# A minibinder at the surface of WD repeat-containing protein 38

The surface that the binder covered on WD repeat-containing protein 38, from otophysan fish, combined exposed tryptophan rings with a mosaic of acidic, basic and neutral polar side chains. Most of these residues lay in loops, and the rest in strands.

Target sequence, possibly a single domain of the protein: MWKRHPSEDFSVDNIRYFSRHKAEVNCCAFSPDCQLLLTCCDAGKLYLWKTSTAKLLASVSGHTGPVKCCVFSSDGRLFASASHDCSVRTWCNSSLKCTHTLTAHRRSVETVSFSPDGQWLLSGGWDNRALIWSIQSGALLEELKGHNAAVQSSVFSSDSQSVATGSWDRAVRVWKLRDRQAEAVVLQGHLGNVACLCFSVAGMLVSLPKQILFDI

Starting minibinder, 94 residues long: GVSLEQVRELVRQAAEILGLDAEELVELGEKQFEKAKTAEEQAAFLKRFKDLKWAVQDVEKDGSEDNREILKQVLRNFLSIFDADIELLKKFGL

The two are predicted to dock like this:
Amino acid sequence: MWKRHPSEDFSVDNIRYFSRHKAEVNCCAFSPDCQLLLTCCDAGKLYLWKTSTAKLLASVSGHTGPVKCCVFSSDGRLFASASHDCSVRTWCNSSLKCTHTLTAHRRSVETVSFSPDGQWLLSGGWDNRALIWSIQSGALLEELKGHNAAVQSSVFSSDSQSVATGSWDRAVRVWKLRDRQAEAVVLQGHLGNVACLCFSVAGMLVSLPKQILFDI
Amino acid sequence: GVSLEQVRELVRQAAEILGLDAEELVELGEKQFEKAKTAEEQAAFLKRFKDLKWAVQDVEKDGSEDNREILKQVLRNFLSIFDADIELLKKFGL
Repeated sequence: MWKRHPSEDFSVDNIRYFSRHKAEVNCCAFSPDCQLLLTCCDAGKLYLWKTSTAKLLASVSGHTGPVKCCVFSSDGRLFASASHDCSVRTWCNSSLKCTHTLTAHRRSVETVSFSPDGQWLLSGGWDNRALIWSIQSGALLEELKGHNAAVQSSVFSSDSQSVATGSWDRAVRVWKLRDRQAEAVVLQGHLGNVACLCFSVAGMLVSLPKQILFDI
Repeated sequence: GVSLEQVRELVRQAAEILGLDAEELVELGEKQFEKAKTAEEQAAFLKRFKDLKWAVQDVEKDGSEDNREILKQVLRNFLSIFDADIELLKKFGL
């Protein structure tokens, strides 16, 4: 079994080109085992590719507007998509069938994230709302209120107990999901829009494009 | 890609929908286009340009006050990709 040395994990050994898209690509995601690449585009389609060969394996239709974000679940059994058509869809990776169509957003949905424990989905969009959904039932569970502009980025903590949302209002909000009511910690420090979020292995929040490392 | 003429036309269209001075806002859009040099900057520019295009289309389909407020936010976001001058944007109605 070949394993990369940790210092070599970031080197570029092989470049693959994924070139069959008919419209502009908005987002991509690797499956957890890195064998699949998921891409999404303006034409309302998602594409699955074999990572090692760049071979197109399948395309998936259903959205009636640009697909803005796509992501795999942590176990790789599902993927999700967010669209300008105001919906989130979840998909079974093996059958490529849509498992839920989630329609509570009133405007474009910009971000979608799975909780690592496989129970929750977070979505956010141009209606300034961040919504928590049950993956199993497709039910809307919680609205995270507080952002004054579009929610464009989101992430669950590794323990699935917290979510972070980034917005055009230049705030990162961190919500602790202790009960049915989320609490927010507002992290103000960005000079521009918050485009990207992640949690570190230690649970620290990292935001982009201006890197500000928070210890939550 | 995106051409400079496409940027001018889209910003002009958005400004006119919002009742704002198109000439000055078009110049700000041109500055953002000119600042996008690296592939990373061009990708960020393209994302915001496409958001503006979709927000304009949404207002054309439904001219509600909510859609106009979204267009205003999206236009503000587009004109501040690389350098945000919030006081200048407020001067022009954003």

All structures were computer models, and every effect on binding was predicted from them rather than measured.

In the starting complex, helix 3 of the binder crossed a polar patch formed by target residues E24, N26, D42, K68 and E110, and also reached P66, H84 and W126. Helix 4 lay against the target's R107, W126, W168 and N193, while helix 5 touched R170. Each variant was made from, and compared with, the best design up to that point, called the reference.

## D51N

Binder residue D51, in helix 3, formed a salt bridge with target K68 and rested against W126, close to the carboxylate of E110. Replacing it with asparagine raised the predicted affinity. N51 kept the contact with W126 and formed hydrogen bonds to both K68 and E110. An amide can donate as well as accept hydrogen bonds, so it probably suited these oppositely charged neighbours better than an acid that attracted one and repelled the other. This variant became the reference.

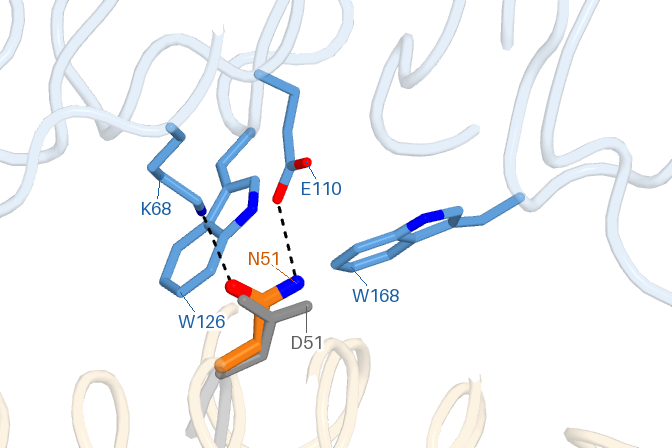
D51N with target K68, E110, W126 and W168, showing the old side chain in gray, the new one in orange and target residues in blue. Here and below, any dashes link polar atoms that lie close in one sampled model; the text counts only contacts that most of the models share.

## D66N

The same exchange of acid for amide was made in helix 4, where binder D66 formed a salt bridge with target R107. Predicted affinity fell, and D66 was retained. The asparagine only grazed R107, and elsewhere binder K50 lost its packing against target E24. Removing a favorable negative charge near the arginine was the likely cost.

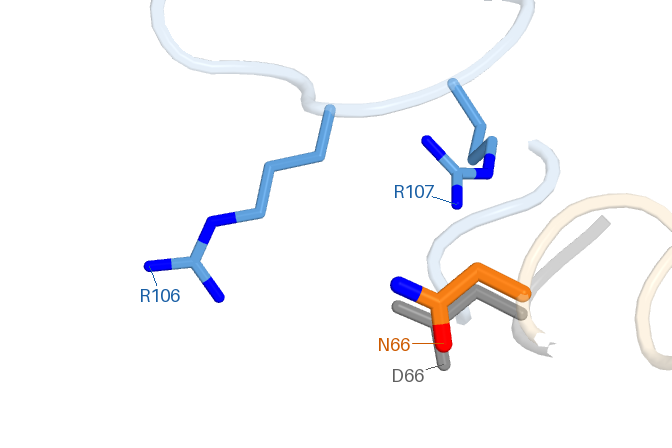
D66N beside target R106 and R107.

## R48E

Binder R48, in helix 3, made only glancing contact with target Q152, N193 and A195. Reversing its charge with glutamate left predicted affinity about the same, and the reference stood. E48 gained a hydrogen bond to Q152, as did binder N77 to target W168. These gains may have been offset by the loss of the bond from binder N51 to target E110 and of K50's packing against E24.

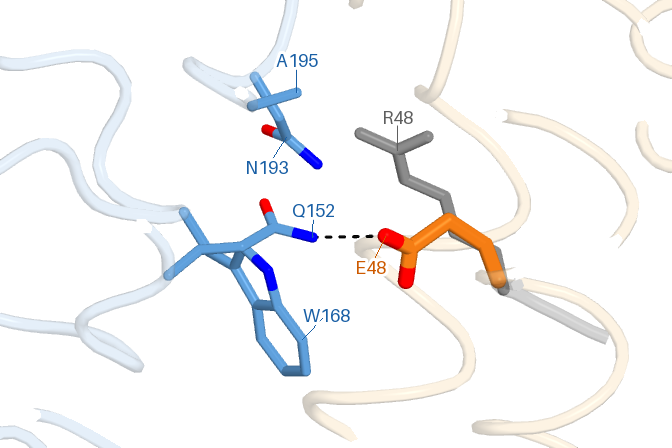
R48E with target Q152, W168, N193 and A195.

## K50R

In helix 3, binder K50 formed salt bridges with target E24 and D42 and a hydrogen bond to N26. With arginine in its place, predicted affinity held steady, and the mutation was not adopted. R50 kept E24 and N26 as partners and bonded to the backbone of target V25, but gave up the bridge to D42. The binder also shifted, and its Q73 no longer lay against target W168. One polar network had apparently replaced another of similar worth.

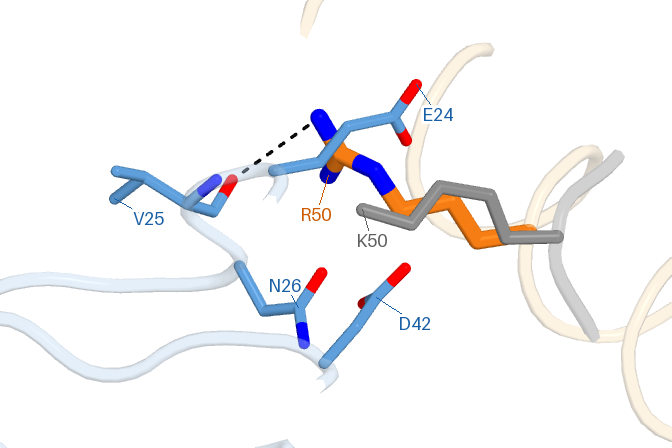
K50R among target E24, V25, N26 and D42.

## A84H

A84, in a binder loop, scarcely reached target R170 and L191. Histidine there made no appreciable difference to predicted affinity, so alanine stayed. The larger side chain settled against target L191 and G192, but covering this part of the surface seemed to offer little.

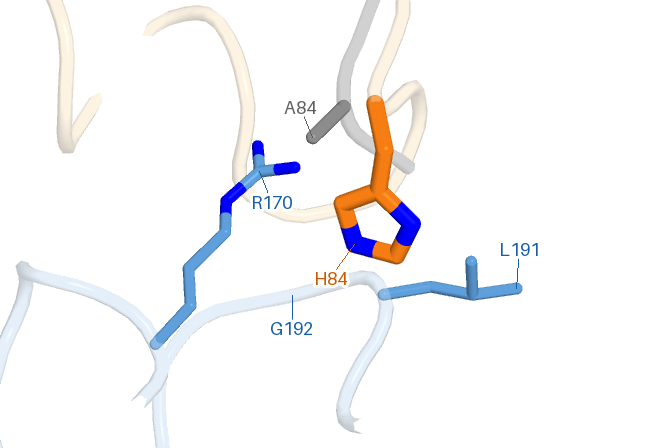
A84H near target R170, L191 and G192.

## I70M

Binder I70, in helix 4, lay against target R107 and W126. Predicted affinity rose when it became methionine, and the new reference carried both D51N and I70M.

M70 touched the same target residues as before. Nearby, binder D66 exchanged its salt bridge with R107 for a hydrogen bond from its own backbone, and binder Q73 lost its packing against W168. These contacts did not by themselves explain the gain, though the flexible, unbranched methionine may have fitted the arginine and the indole ring more closely than isoleucine could.

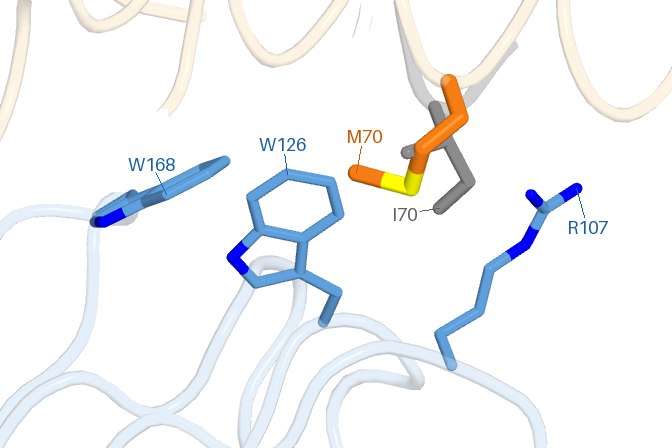
I70M with target R107, W126 and W168.

## W54Y

The indole of binder W54, in helix 3, covered target P66, K68 and H84. A tyrosine gave much the same predicted affinity and was not carried forward. Y54 preserved those contacts while adding packing and a hydrogen bond to target D42. Either aromatic ring appeared adequate, perhaps because the new bond only repaid the cost of removing water from the polar groups.

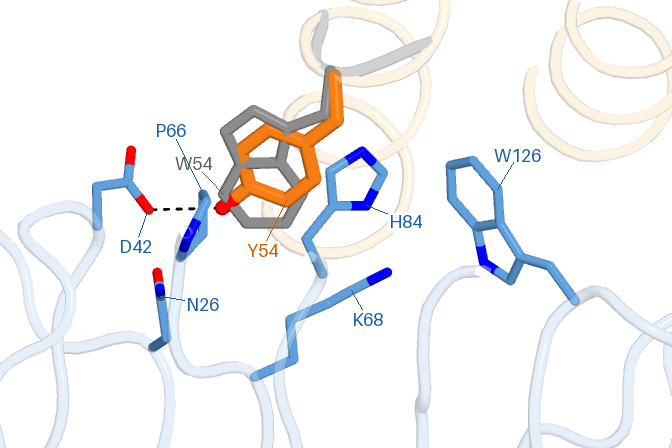
W54Y with target N26, D42, P66, K68, H84 and W126.

## M70D

The binder's M70, resting on target R107 and W126, was changed to aspartate. Predicted affinity fell sharply, and methionine was kept. The variant could not be placed reliably on the target, so its contacts were unknown. Although an acid might in principle pair with R107, a short, charged side chain was probably a poor substitute for nonpolar packing against W126.

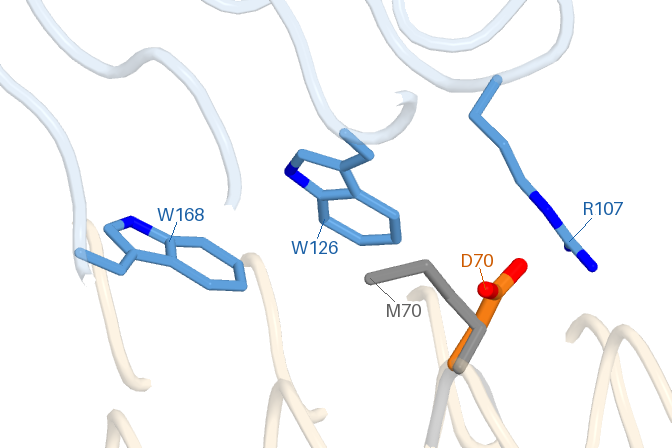
M70D with target R107, W126 and W168, the variant superimposed on the pose of the earlier design.

## N67I

Binder N67, in helix 4, was hydrogen-bonded to target R107. Mutation to isoleucine lowered the predicted affinity and was discarded. I67 still lay against the arginine, but its side chain could not form a hydrogen bond. In helix 3, binder K47 and N51 also lost their polar links to target E110. These losses plausibly outweighed new contacts elsewhere with target D42 and the backbone of A150.

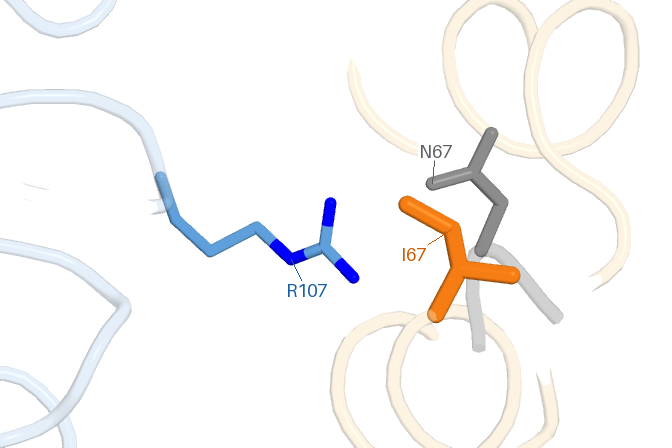
N67I beside target R107.

## E40Q

E40, in the binder's helix 3, formed a salt bridge with target R4. When it was neutralized to glutamine, predicted affinity was essentially unchanged, and the reference remained. Q40 lost the bridge and merely brushed target L208, suggesting that the ion pair had contributed little.

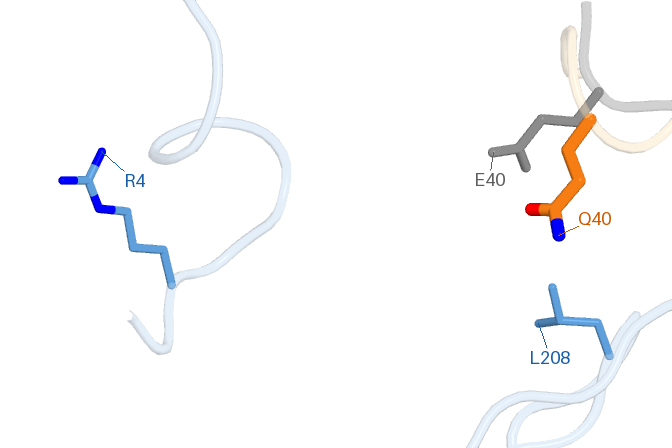
E40Q with target R4 and L208.

## L46K

Binder L46, also in helix 3, lay just within reach of target E24. Lysine neither raised nor lowered predicted affinity appreciably, and leucine was retained. K46 remained at the fringe of E24 without forming a salt bridge, while binder M70 gained contact with target W168. Placing an opposite charge in the vicinity of the acid was apparently not enough.

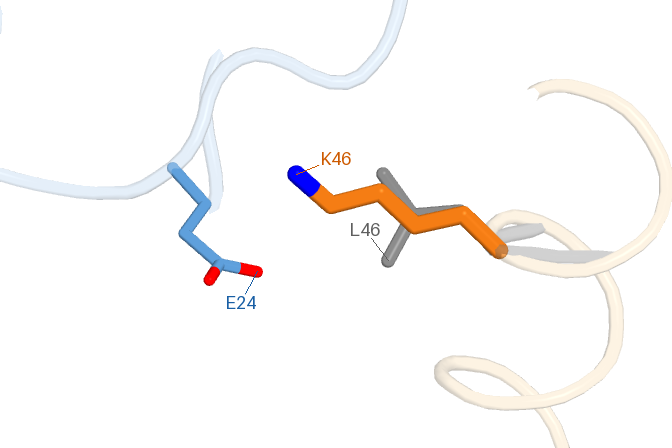
L46K near target E24.

## I86D

Binder I86, in helix 5, had touched target R170 in the starting design but had no consistent partner in the reference. The aspartate variant roughly matched the reference in predicted affinity and was set aside. D86 formed a salt bridge with R170, and binder M70 again reached W168. Water competes strongly for charged groups, which may explain why the new pair brought no net benefit.

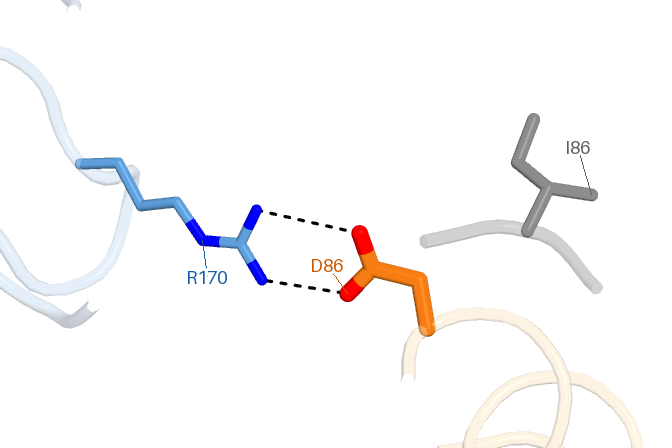
I86D beside target R170, with the old binder superimposed on the new pose.

## V74F

In helix 4, binder V74 nestled against target W126 and W168. Enlarging it to phenylalanine caused a steep fall in predicted affinity, so valine stayed. Modelling gave no dependable arrangement for this complex. Aromatic rings often pack well together, but here the valine probably occupied a space too small for a phenyl ring.

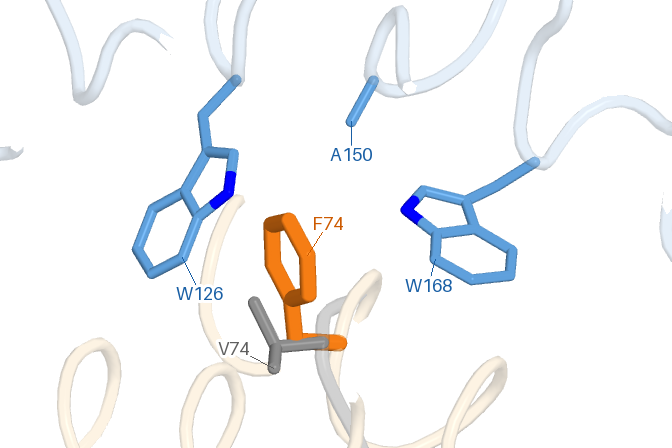
V74F with target W126, A150 and W168.

## K50R alongside M70

Arginine was tried again at binder position 50, now with M70 present. The lysine it replaced still engaged target E24, D42 and N26. Once more predicted affinity stayed level, and lysine was kept. R50 contacted N26 and the V25 backbone, this time without any salt bridge. Added packing by binder W54 against N26 and D42, and by M70 against W168, may have compensated.

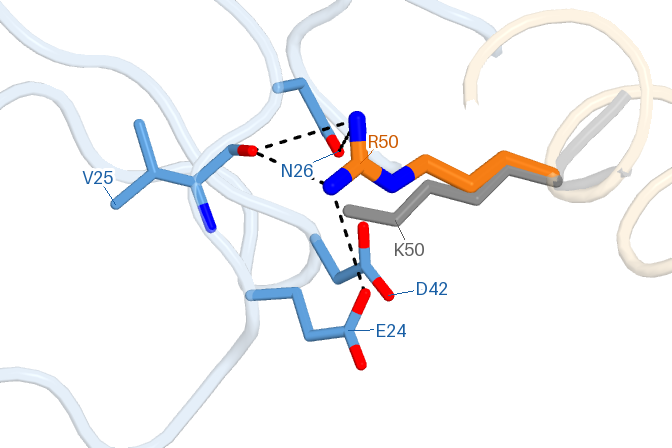
K50R in the M70 design, with target E24, V25, N26 and D42.

## D66E

In this reference, binder D66 contacted target R107 through a backbone hydrogen bond. Lengthening it to glutamate had little effect on predicted affinity, and the mutation was not taken up. The backbone bond persisted, and binder M70 gained contact with W168. Together with D66N, tested before I70M, this suggested that negative charge mattered more here than side-chain length.

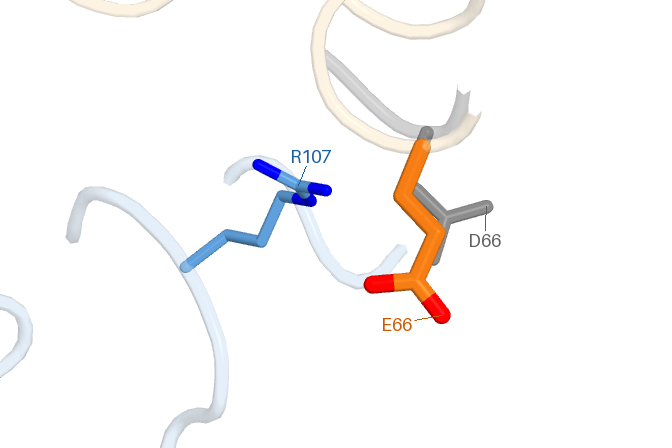
D66E beside target R107.

## F82Y

F82, in a binder loop, leaned on target R170. Predicted affinity was similar with tyrosine, and the reference did not change. Y82 kept that contact and extended to target L191 and G192. As with A84H, reaching these residues seemed to add little.

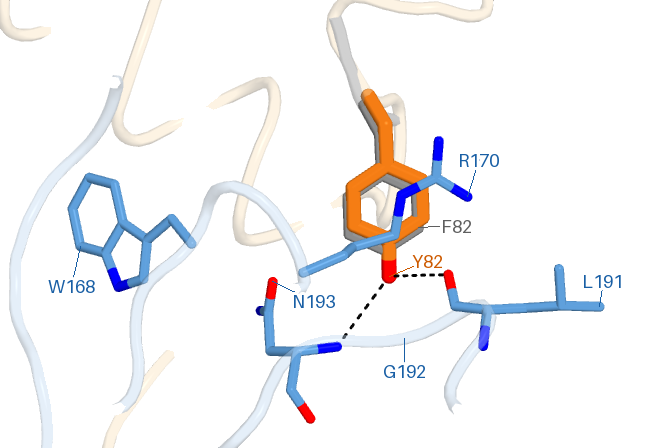
F82Y with target W168, R170, L191, G192 and N193.

## D58A

Binder D58, in helix 3, formed a hydrogen bond with target H84. Trimming it to alanine sent predicted affinity far below that of the reference, and the aspartate was retained. A58 had no stable partner. Along the same helix, binder W54 lost contact with target K68 and gained it with W126, while binder A55 lost its own contact with W126. New contacts from binder Q73 to target A150 and W168 did not make up the difference. The bond to H84 may therefore have helped to position this whole stretch of helix.

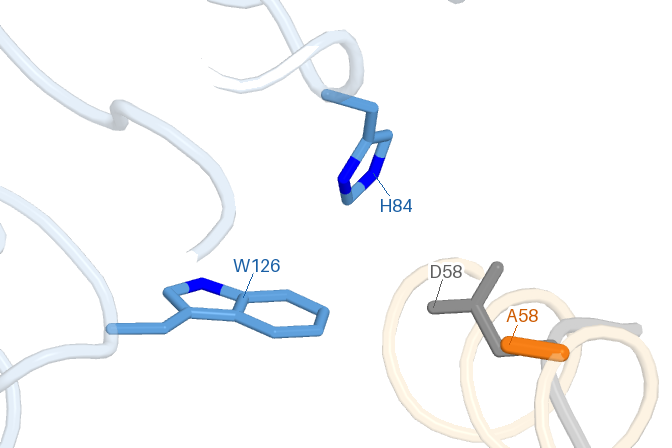
D58A with target H84 and W126.

## E40D

Binder E40, the salt-bridge partner of target R4, was shortened to aspartate. No clear change in predicted affinity followed, and glutamate stayed. D40 kept the charge but made no persistent contact with the target. Like E40Q, it implied that the bridge to R4 was dispensable.

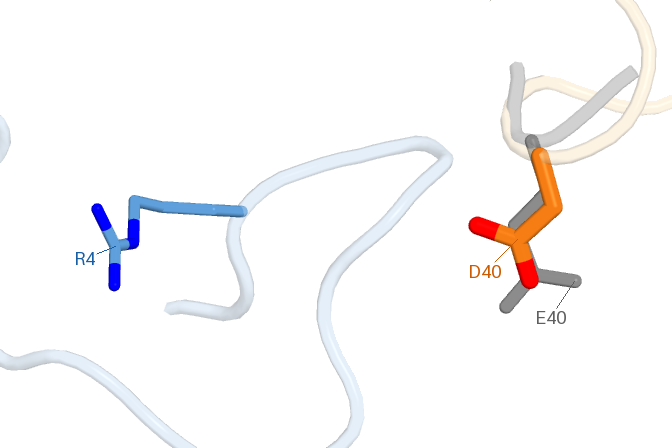
E40D near target R4.

## The resulting design

The best design overall carried D51N and I70M. Its predicted affinity was far above that of the starting design, and its interface was modelled with confidence.

Final sequence: GVSLEQVRELVRQAAEILGLDAEELVELGEKQFEKAKTAEEQAAFLKRFKNLKWAVQDVEKDGSEDNREMLKQVLRNFLSIFDADIELLKKFGL

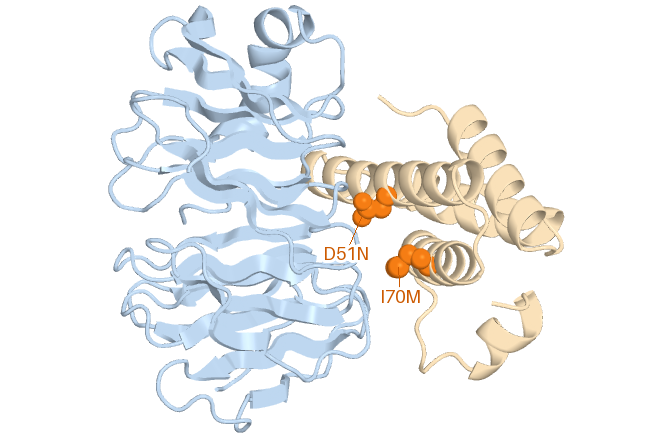
The whole final complex, with the target in pale blue, the binder in pale orange and the side chains changed by D51N and I70M as orange spheres.

## What this target wanted from a binder

Along binder helix 3, the predictions favored closely matched polar groups: a neutral amide at position 51 to bond with both target K68 and E110, and an aspartate at 58 to hold H84. Position 54 accepted either tryptophan or tyrosine over target P66, K68 and H84, and position 50 either lysine or arginine near E24 and N26.

Along helix 4, they favored nonpolar side chains of suitable shape, with a flexible methionine at 70 against target R107 and W126, and a compact valine at 74 against W126 and W168. Target R107 was best served by a hydrogen-bonding residue at binder position 67 and an acid at 66.

Salt bridges to target R4 or R170, and extra packing against L191 and G192, made little predicted difference. The changes to avoid in the binder, according to the models, were above all a short acid at 70, a bulky ring at 74 and loss of the hydrogen-bonding group at 58, followed by neutralizing 66 or making 67 nonpolar.